Fitting a minibinder to a strand of a bacterial RNA ligase

A leucine midway along a beta strand marked the centre of this site on a 2'-5' RNA ligase from an unclassified Chryseobacterium. The target sequence may represent just one domain of the enzyme, and the binder was a small protein of 83 residues.

Target: MREFTEKDLYELAEKIEEFKAKNSQAIKQPHITIGYQGDIESTNYANQIANRLTESGNNIESIILFSSGNAEDHYSISSAPDNSILVEIFSEK

Starting binder: GATIKVMLRLKKDYVIVEIWTDEPLDEEDIKELKKLLRGAAEFLRNRGRRNVLVISEDEEYLEIAEKVLKEVDPEINVTLLLN

Predicted structure:
Amino acid sequence: MREFTEKDLYELAEKIEEFKAKNSQAIKQPHITIGYQGDIESTNYANQIANRLTESGNNIESIILFSSGNAEDHYSISSAPDNSILVEIFSEK
Amino acid sequence: GATIKVMLRLKKDYVIVEIWTDEPLDEEDIKELKKLLRGAAEFLRNRGRRNVLVISEDEEYLEIAEKVLKEVDPEINVTLLLN
């Protein structure tokens, strides 16, 4: 199972801030939405990320479980339908 | 297979769970829906959230959701809303 480390948290926080800065017109909600695919491994990884983000003072008010998708990275950052930051977590192969 | 999303909105005192699909689900799609609902249930259990409102346009999906959520957390309080 993947471990979400202190280094990963620092990098994620930087990516979130960068995305907000570049997309201020699209991001209108202060909370973070977590997306993941719902298998046991991705659920455990998503819970780690959500817990660390909450401990860092972020609000997580929305979750999206989705049925398909692949990426080279462990997660991606985009905007959610509710105009919050979306962190999508992809399952390992 | 259908595209399926299970969307959770975490409110102060309860959680809204909305099931969305782009077409009716066949048997394999139902297995996928159950997987997503288990993932949702595990997330809710990790965060101690036990008051849930499930919303769907399909009564079968509501019944499936209640069953799966209670399998993961027997103490969960589930309200179903056909929308």

That leucine, target L65, belonged to a largely hydrophobic stretch running from S62 to F66. The binder laid its first strand alongside, with I4, V6, L8 and L10 forming backbone hydrogen bonds to target S67, L65, I63 and E61, respectively. Its first helix covered the same stretch, placing L36 against target L65, F66 and S67, and F43 against target I63.

Every structure and binding outcome here was predicted by computer, and none was measured. Each mutant was built on the running best and compared with it. Mutations always refer to binder residues.

1. K5→M/M7→W changed two side chains on the binder's strand. K5 had only grazed target I64 and L65, while M7 had packed against I64. The mutant was predicted to bind more tightly and became the running best. M5 settled against target I64 and F66, and W7 reached across I64 to P81 and D82 while hydrogen bonding to S62. Methionine probably suited this greasy patch better than a charged lysine, and tryptophan offered both a broad ring and a hydrogen bond donor. Because they arrived together, neither could take the credit alone.

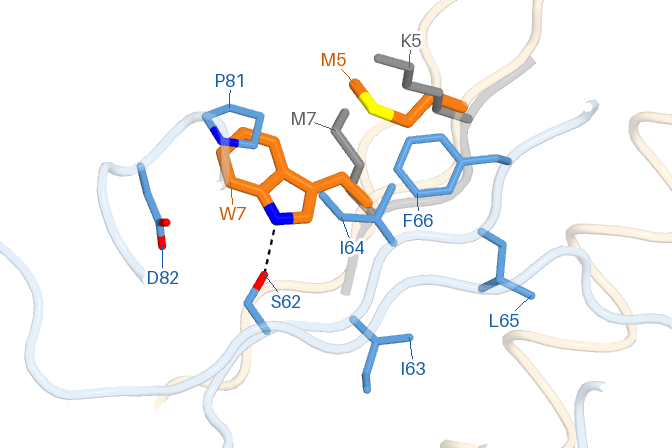
K5→M/M7→W beside target S62 to F66, P81 and D82, with old side chains in gray, new ones in orange and target residues in blue. Dashes in these pictures mark polar contacts in a single prediction; the text counts only contacts that most of the models share.

2. V6→L lengthened a strand residue that had packed on target L65 and paired with its backbone. Predicted binding was essentially unchanged, so valine stayed. Leucine kept both interactions. Elsewhere, binder F43 and N46 picked up packing around target Y36 and N47, and binder L8 lost a hydrogen bond to S62. The backbone pairing, available to either residue, may have mattered more than the extra carbon.

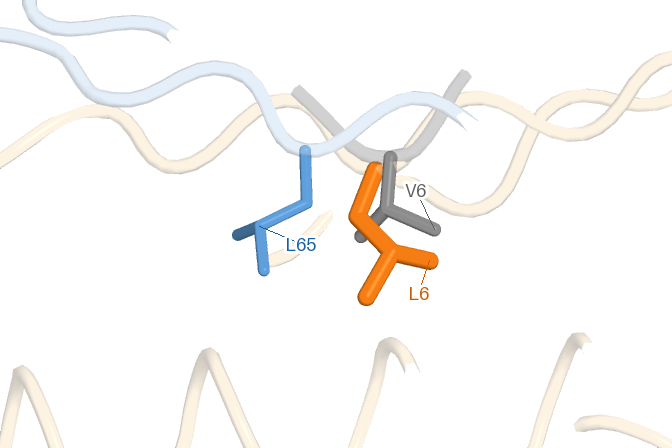
V6→L next to target L65.

3. L10→F put an aromatic ring at the end of the paired strand, where leucine had rested on target E61 and hydrogen bonded to its backbone. The result was a predicted loss, and the mutation was dropped. Phenylalanine preserved those interactions and also reached target S62 and I63, so the contacts did not explain the decline. Touching more of the target was no guarantee of a better fit.

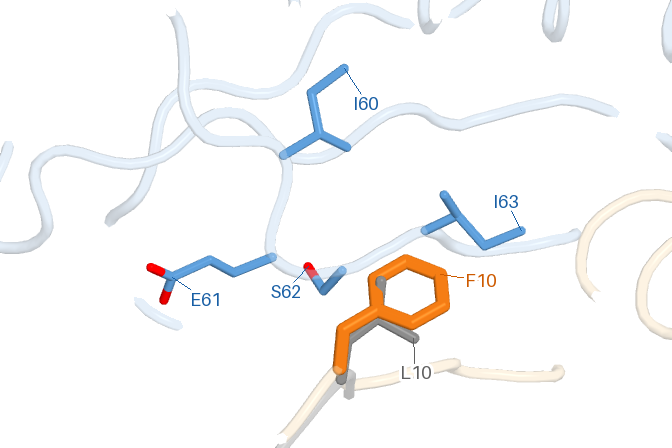
L10→F with target I60, E61, S62 and I63.

4. L10→P/N46→K altered the same E61-paired leucine, along with a helix asparagine that had just brushed target N47. This mutant was predicted to bind much more weakly and was discarded. P10 still touched target E61 but no longer paired with its backbone, and binder W7 and L8 both lost their hydrogen bonds to target S62. K46 only skimmed target N44 and N47. Proline lacks a backbone NH and may have frayed the strand's end, although the lysine's share could not be separated out.

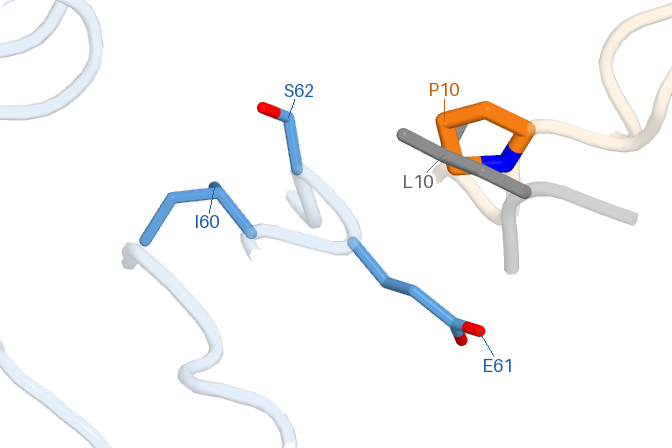
L10→P beside target I60, E61 and S62.

5. K35→R swapped one positive side chain for another on the helix, where lysine had made slight contact with target G38. Predicted binding was improved, and arginine joined the running best. R35 formed a hydrogen bond to the backbone of target Q37, while binder L8 gave up its bond to S62. Arginine's long reach and multiple donors suit the exposed backbone of a loop, but that did not establish the new bond as the cause of the gain.

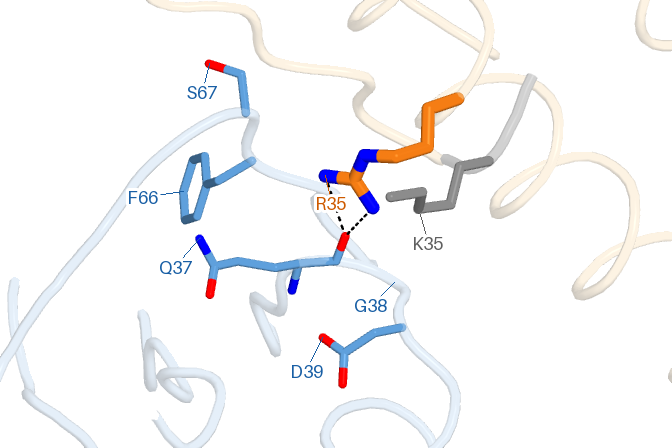
K35→R with target Q37, G38, D39, F66 and S67.

6. L36→W/A40→I enlarged two helix residues facing the target strand. L36 had packed against target L65, F66 and S67, and A40 had lightly touched L65. Predicted binding was sharply reduced, and neither mutation was kept. The model could no longer place the binder with confidence, leaving no reliable contacts to inspect. The added bulk may have crowded the space between helix and strand, with either residue or both responsible.

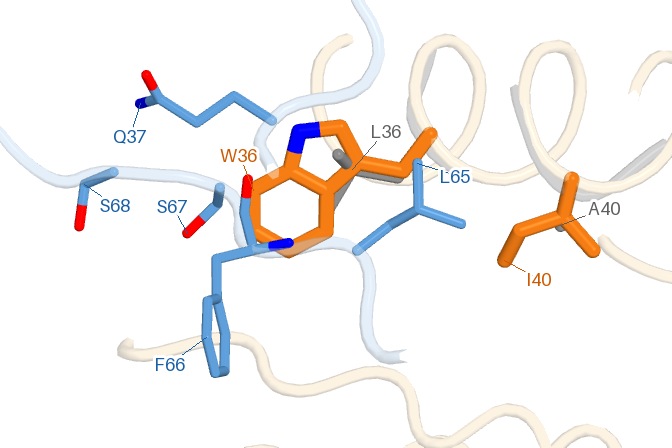
L36→W/A40→I overlaid on the earlier design's pose, with target Q37 and L65 to S68.

7. G39→V added a side chain where the helix had made only glancing contact with target L65. This brought a large predicted gain, and the mutant became the running best. V39 packed against both target G38 and L65. Glycine had probably left a gap between the target's loop and strand, which a compact hydrophobic group could fill. Replacing a flexible glycine may also have steadied the helix.

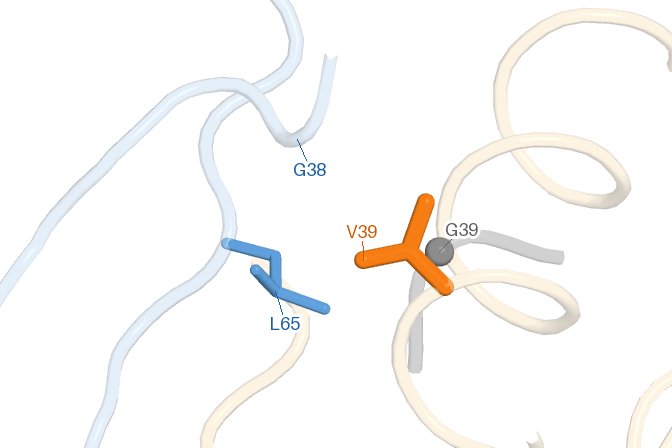
G39→V with target G38 and L65.

8. A40→M extended the neighbouring alanine, which sat at the margin of target L65. Predicted binding hardly moved, and alanine was retained. Methionine made no more than the same faint contact. Its flexible chain apparently found room without adding useful packing against the target.

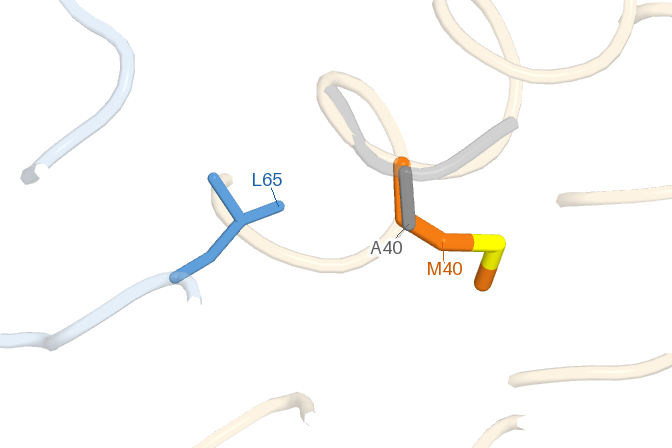
A40→M near target L65.

9. F43→L trimmed a helix residue that had packed on target I63. The mutant was predicted to bind about as tightly as the running best, which kept its phenylalanine. L43 still covered target I63, and binder L8 gained contact with L65. A hydrophobic side chain seemed sufficient here, with no evident need for an aromatic ring.

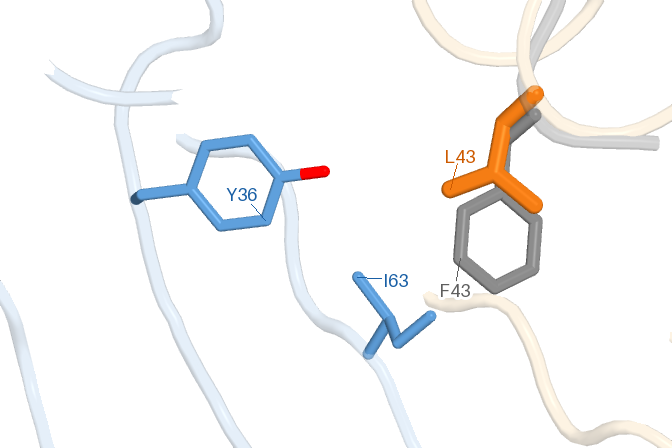
F43→L with target Y36 and I63.

10. V6→I returned to the valine paired with the backbone of target L65. There was no appreciable change in predicted binding, so the mutation was not adopted. Isoleucine maintained the pairing, although binder L36 lost its packing on L65. Together with the leucine mutant, this suggested that position 6 accepted modest aliphatic side chains interchangeably.

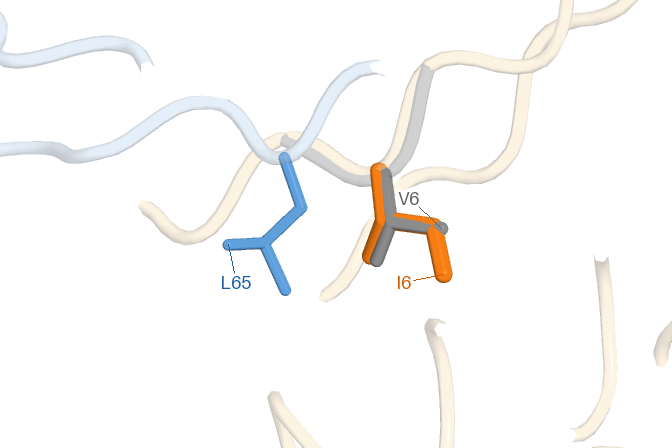
V6→I next to target L65.

11. I4→N/L8→T made two strand residues polar. I4 had packed on target S67 and L8 on target I63, each also hydrogen bonding to its partner's backbone. The pair was predicted to bind more weakly and was set aside. The hydrogen bonds survived and T8 still touched I63, but N4 no longer packed on S67. Reduced hydrophobic burial was a plausible cause, as was asparagine's poor fit to strands, though the two mutations were not tested separately.

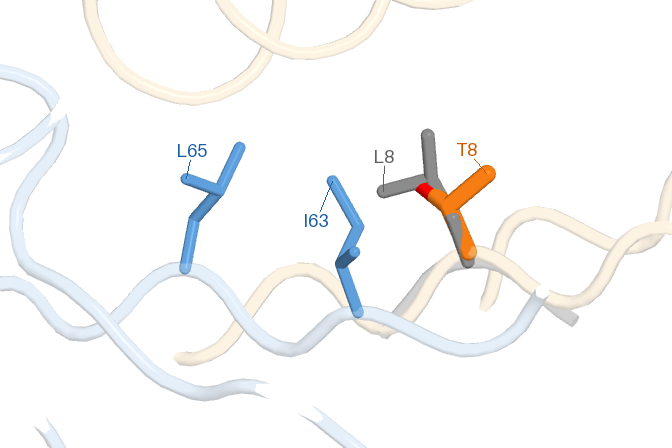
L8→T with target I63 and L65.

12. L10→P, this time alone, replaced the leucine that packed and paired with target E61. Predicted binding was reduced, and leucine remained. Proline again kept the packing but lost the backbone hydrogen bond, supporting the idea that this end of the strand needed to stay paired. The drop was milder than with L10→P/N46→K, but the running best had changed in between, so the difference could not simply be assigned to K46.

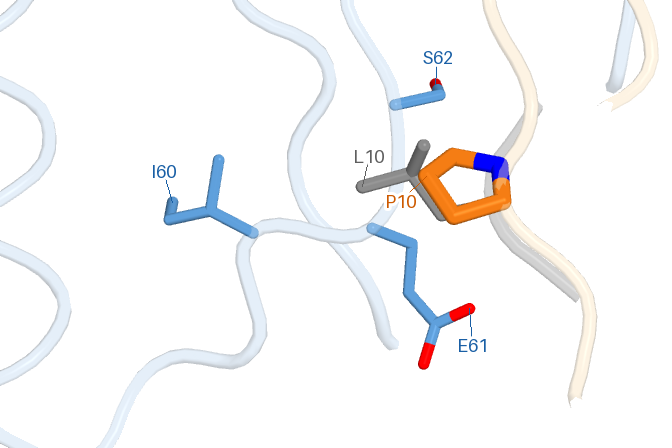
L10→P alongside target I60, E61 and S62.

13. R35→E/L36→F reversed the charge of the arginine bonded to target Q37 and enlarged the leucine lying across target L65, F66 and S67. A large predicted loss followed, and both mutations were rejected. E35 found no stable partner, while F36 packed on target S67 and S68. The binder shifted, with I4 pairing to target S68 instead of S67 and M5 moving from target I64 to L65. The ring may have pushed the strands out of register, or the glutamate may have been unwelcome near target D39.

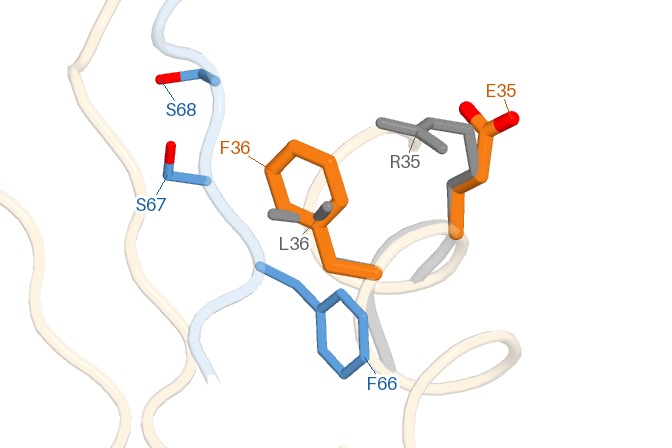
R35→E/L36→F with target F66, S67 and S68, the old binder overlaid on the new pose.

14. A2→P changed the loop ahead of the binder's strand, where alanine had scarcely touched target S67. Predicted binding stayed level, and the running best stood. The backbone of P2 hydrogen bonded to S67, and binder L8 gained packing on target L65. A bond so close to a mobile chain end may have been worth little.

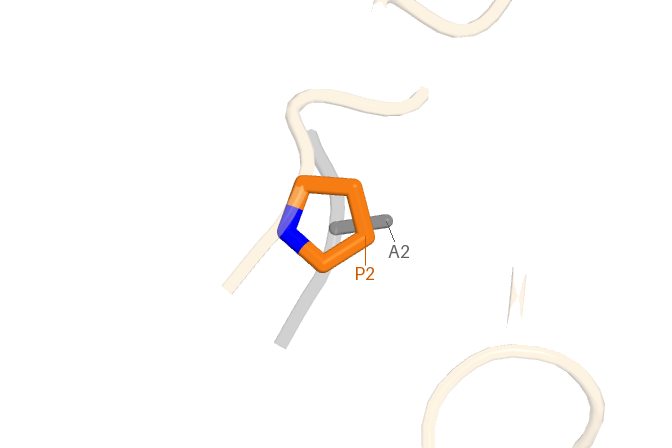
A2→P on the binder, with no target residue near enough to be drawn.

15. R35→P replaced the arginine that hydrogen bonded to the backbone of target Q37. The mutant was predicted to bind about equally well, and arginine was kept. P35 had no lasting contact with the target, binder E32 lost its packing on S67, and binder L8 gained some on L65. This was surprising, since proline often disrupts helices. The Q37 bond appeared dispensable in this design, which now included V39, and so was an uncertain explanation for the earlier gain from arginine.

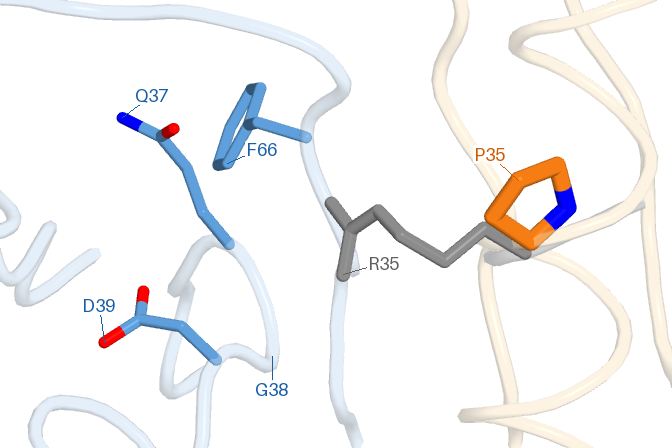
R35→P with target Q37, G38, D39 and F66.

16. V6→W/R35→L changed the valine paired with target L65 and the arginine bonded to target Q37. Predicted binding fell steeply, and the mutant was abandoned. No dependable binding arrangement emerged. Since position 35 had tolerated losing its hydrogen bond, suspicion fell on a tryptophan too large for the space beside L65, but this pair could not prove it.

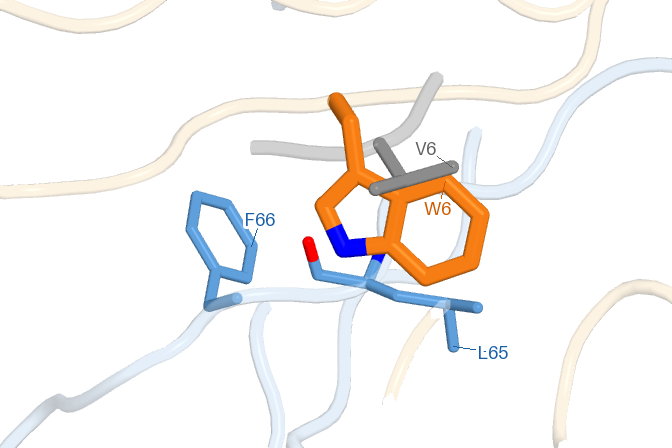
V6→W overlaid on the earlier design's pose, with target L65 and F66.

17. W7→P removed the ring that spanned target I64, P81 and D82 and hydrogen bonded to S62. The mutant was predicted to bind far more weakly, so tryptophan stayed. P7 retained only the I64 contact, although binder L8 gained packing on target L65. The loss probably reflected both the missing ring and the strain of a proline in the middle of a strand.

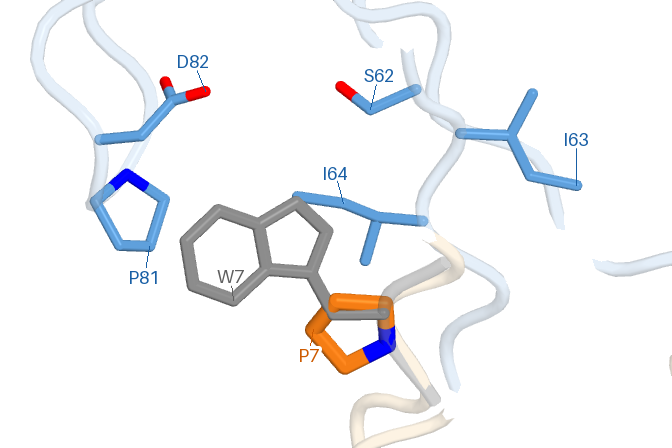
W7→P with target S62, I63, I64, P81 and D82.

18. A2→N put a polar side chain on the loop residue that had brushed target S67. Predicted binding was effectively the same, and alanine was left in place. Like proline, asparagine made a hydrogen bond to S67 through its backbone. That suggested the side chain at this position mattered little.

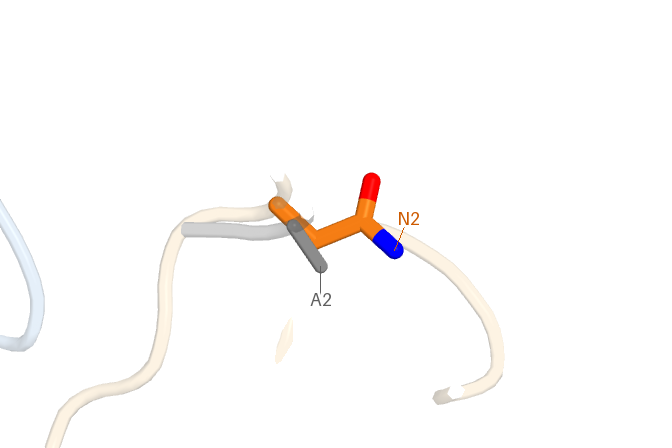
A2→N on the binder, with no target residue close enough to show.

The overall best was the design from mutant 7, carrying K5→M/M7→W/K35→R/G39→V. It was predicted to bind much more tightly than the starting binder, and its interface was modelled with confidence.

Final binder: GATIMVWLRLKKDYVIVEIWTDEPLDEEDIKELKRLLRVAAEFLRNRGRRNVLVISEDEEYLEIAEKVLKEVDPEINVTLLLN

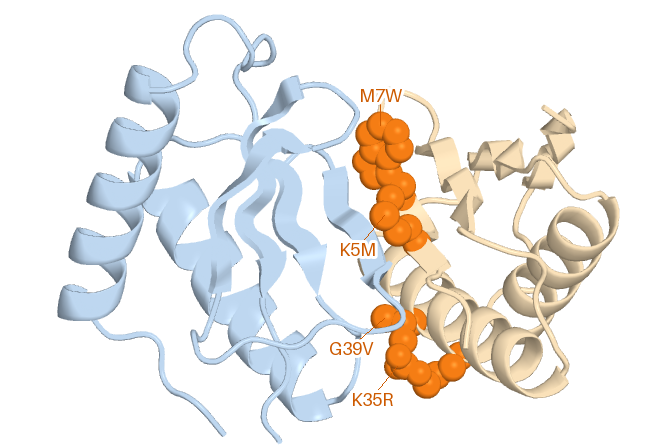
The final complex, with the target in pale blue, the binder in pale orange and the side chains that differ from the start as orange spheres.

For this target, the predictions favored an unbroken binder strand paired through positions 4, 6, 8 and 10 with target S67, L65, I63 and E61. Hydrophobic residues suited those positions: isoleucine at 4, valine, leucine or isoleucine at 6, and leucine at 8 and 10. On the strand's other face, methionine at 5 and tryptophan at 7 were favored as a pair, covering target I64, F66, P81 and D82.

On the helix, the clearest single predicted gain came from valine at 39, against target G38 and L65. Leucine fitted at 36, and either phenylalanine or leucine served at 43 over target I63. Arginine was preferred to lysine at 35, though its hydrogen bond proved optional, and positions 2 and 40 were indifferent to the single mutations tried.

The predictions argued against proline at 7 or 10, phenylalanine at 10, and making 4 and 8 polar together. Aromatic rings at 6 or 36 also looked risky, with the caveat that each was tested only alongside a second mutation.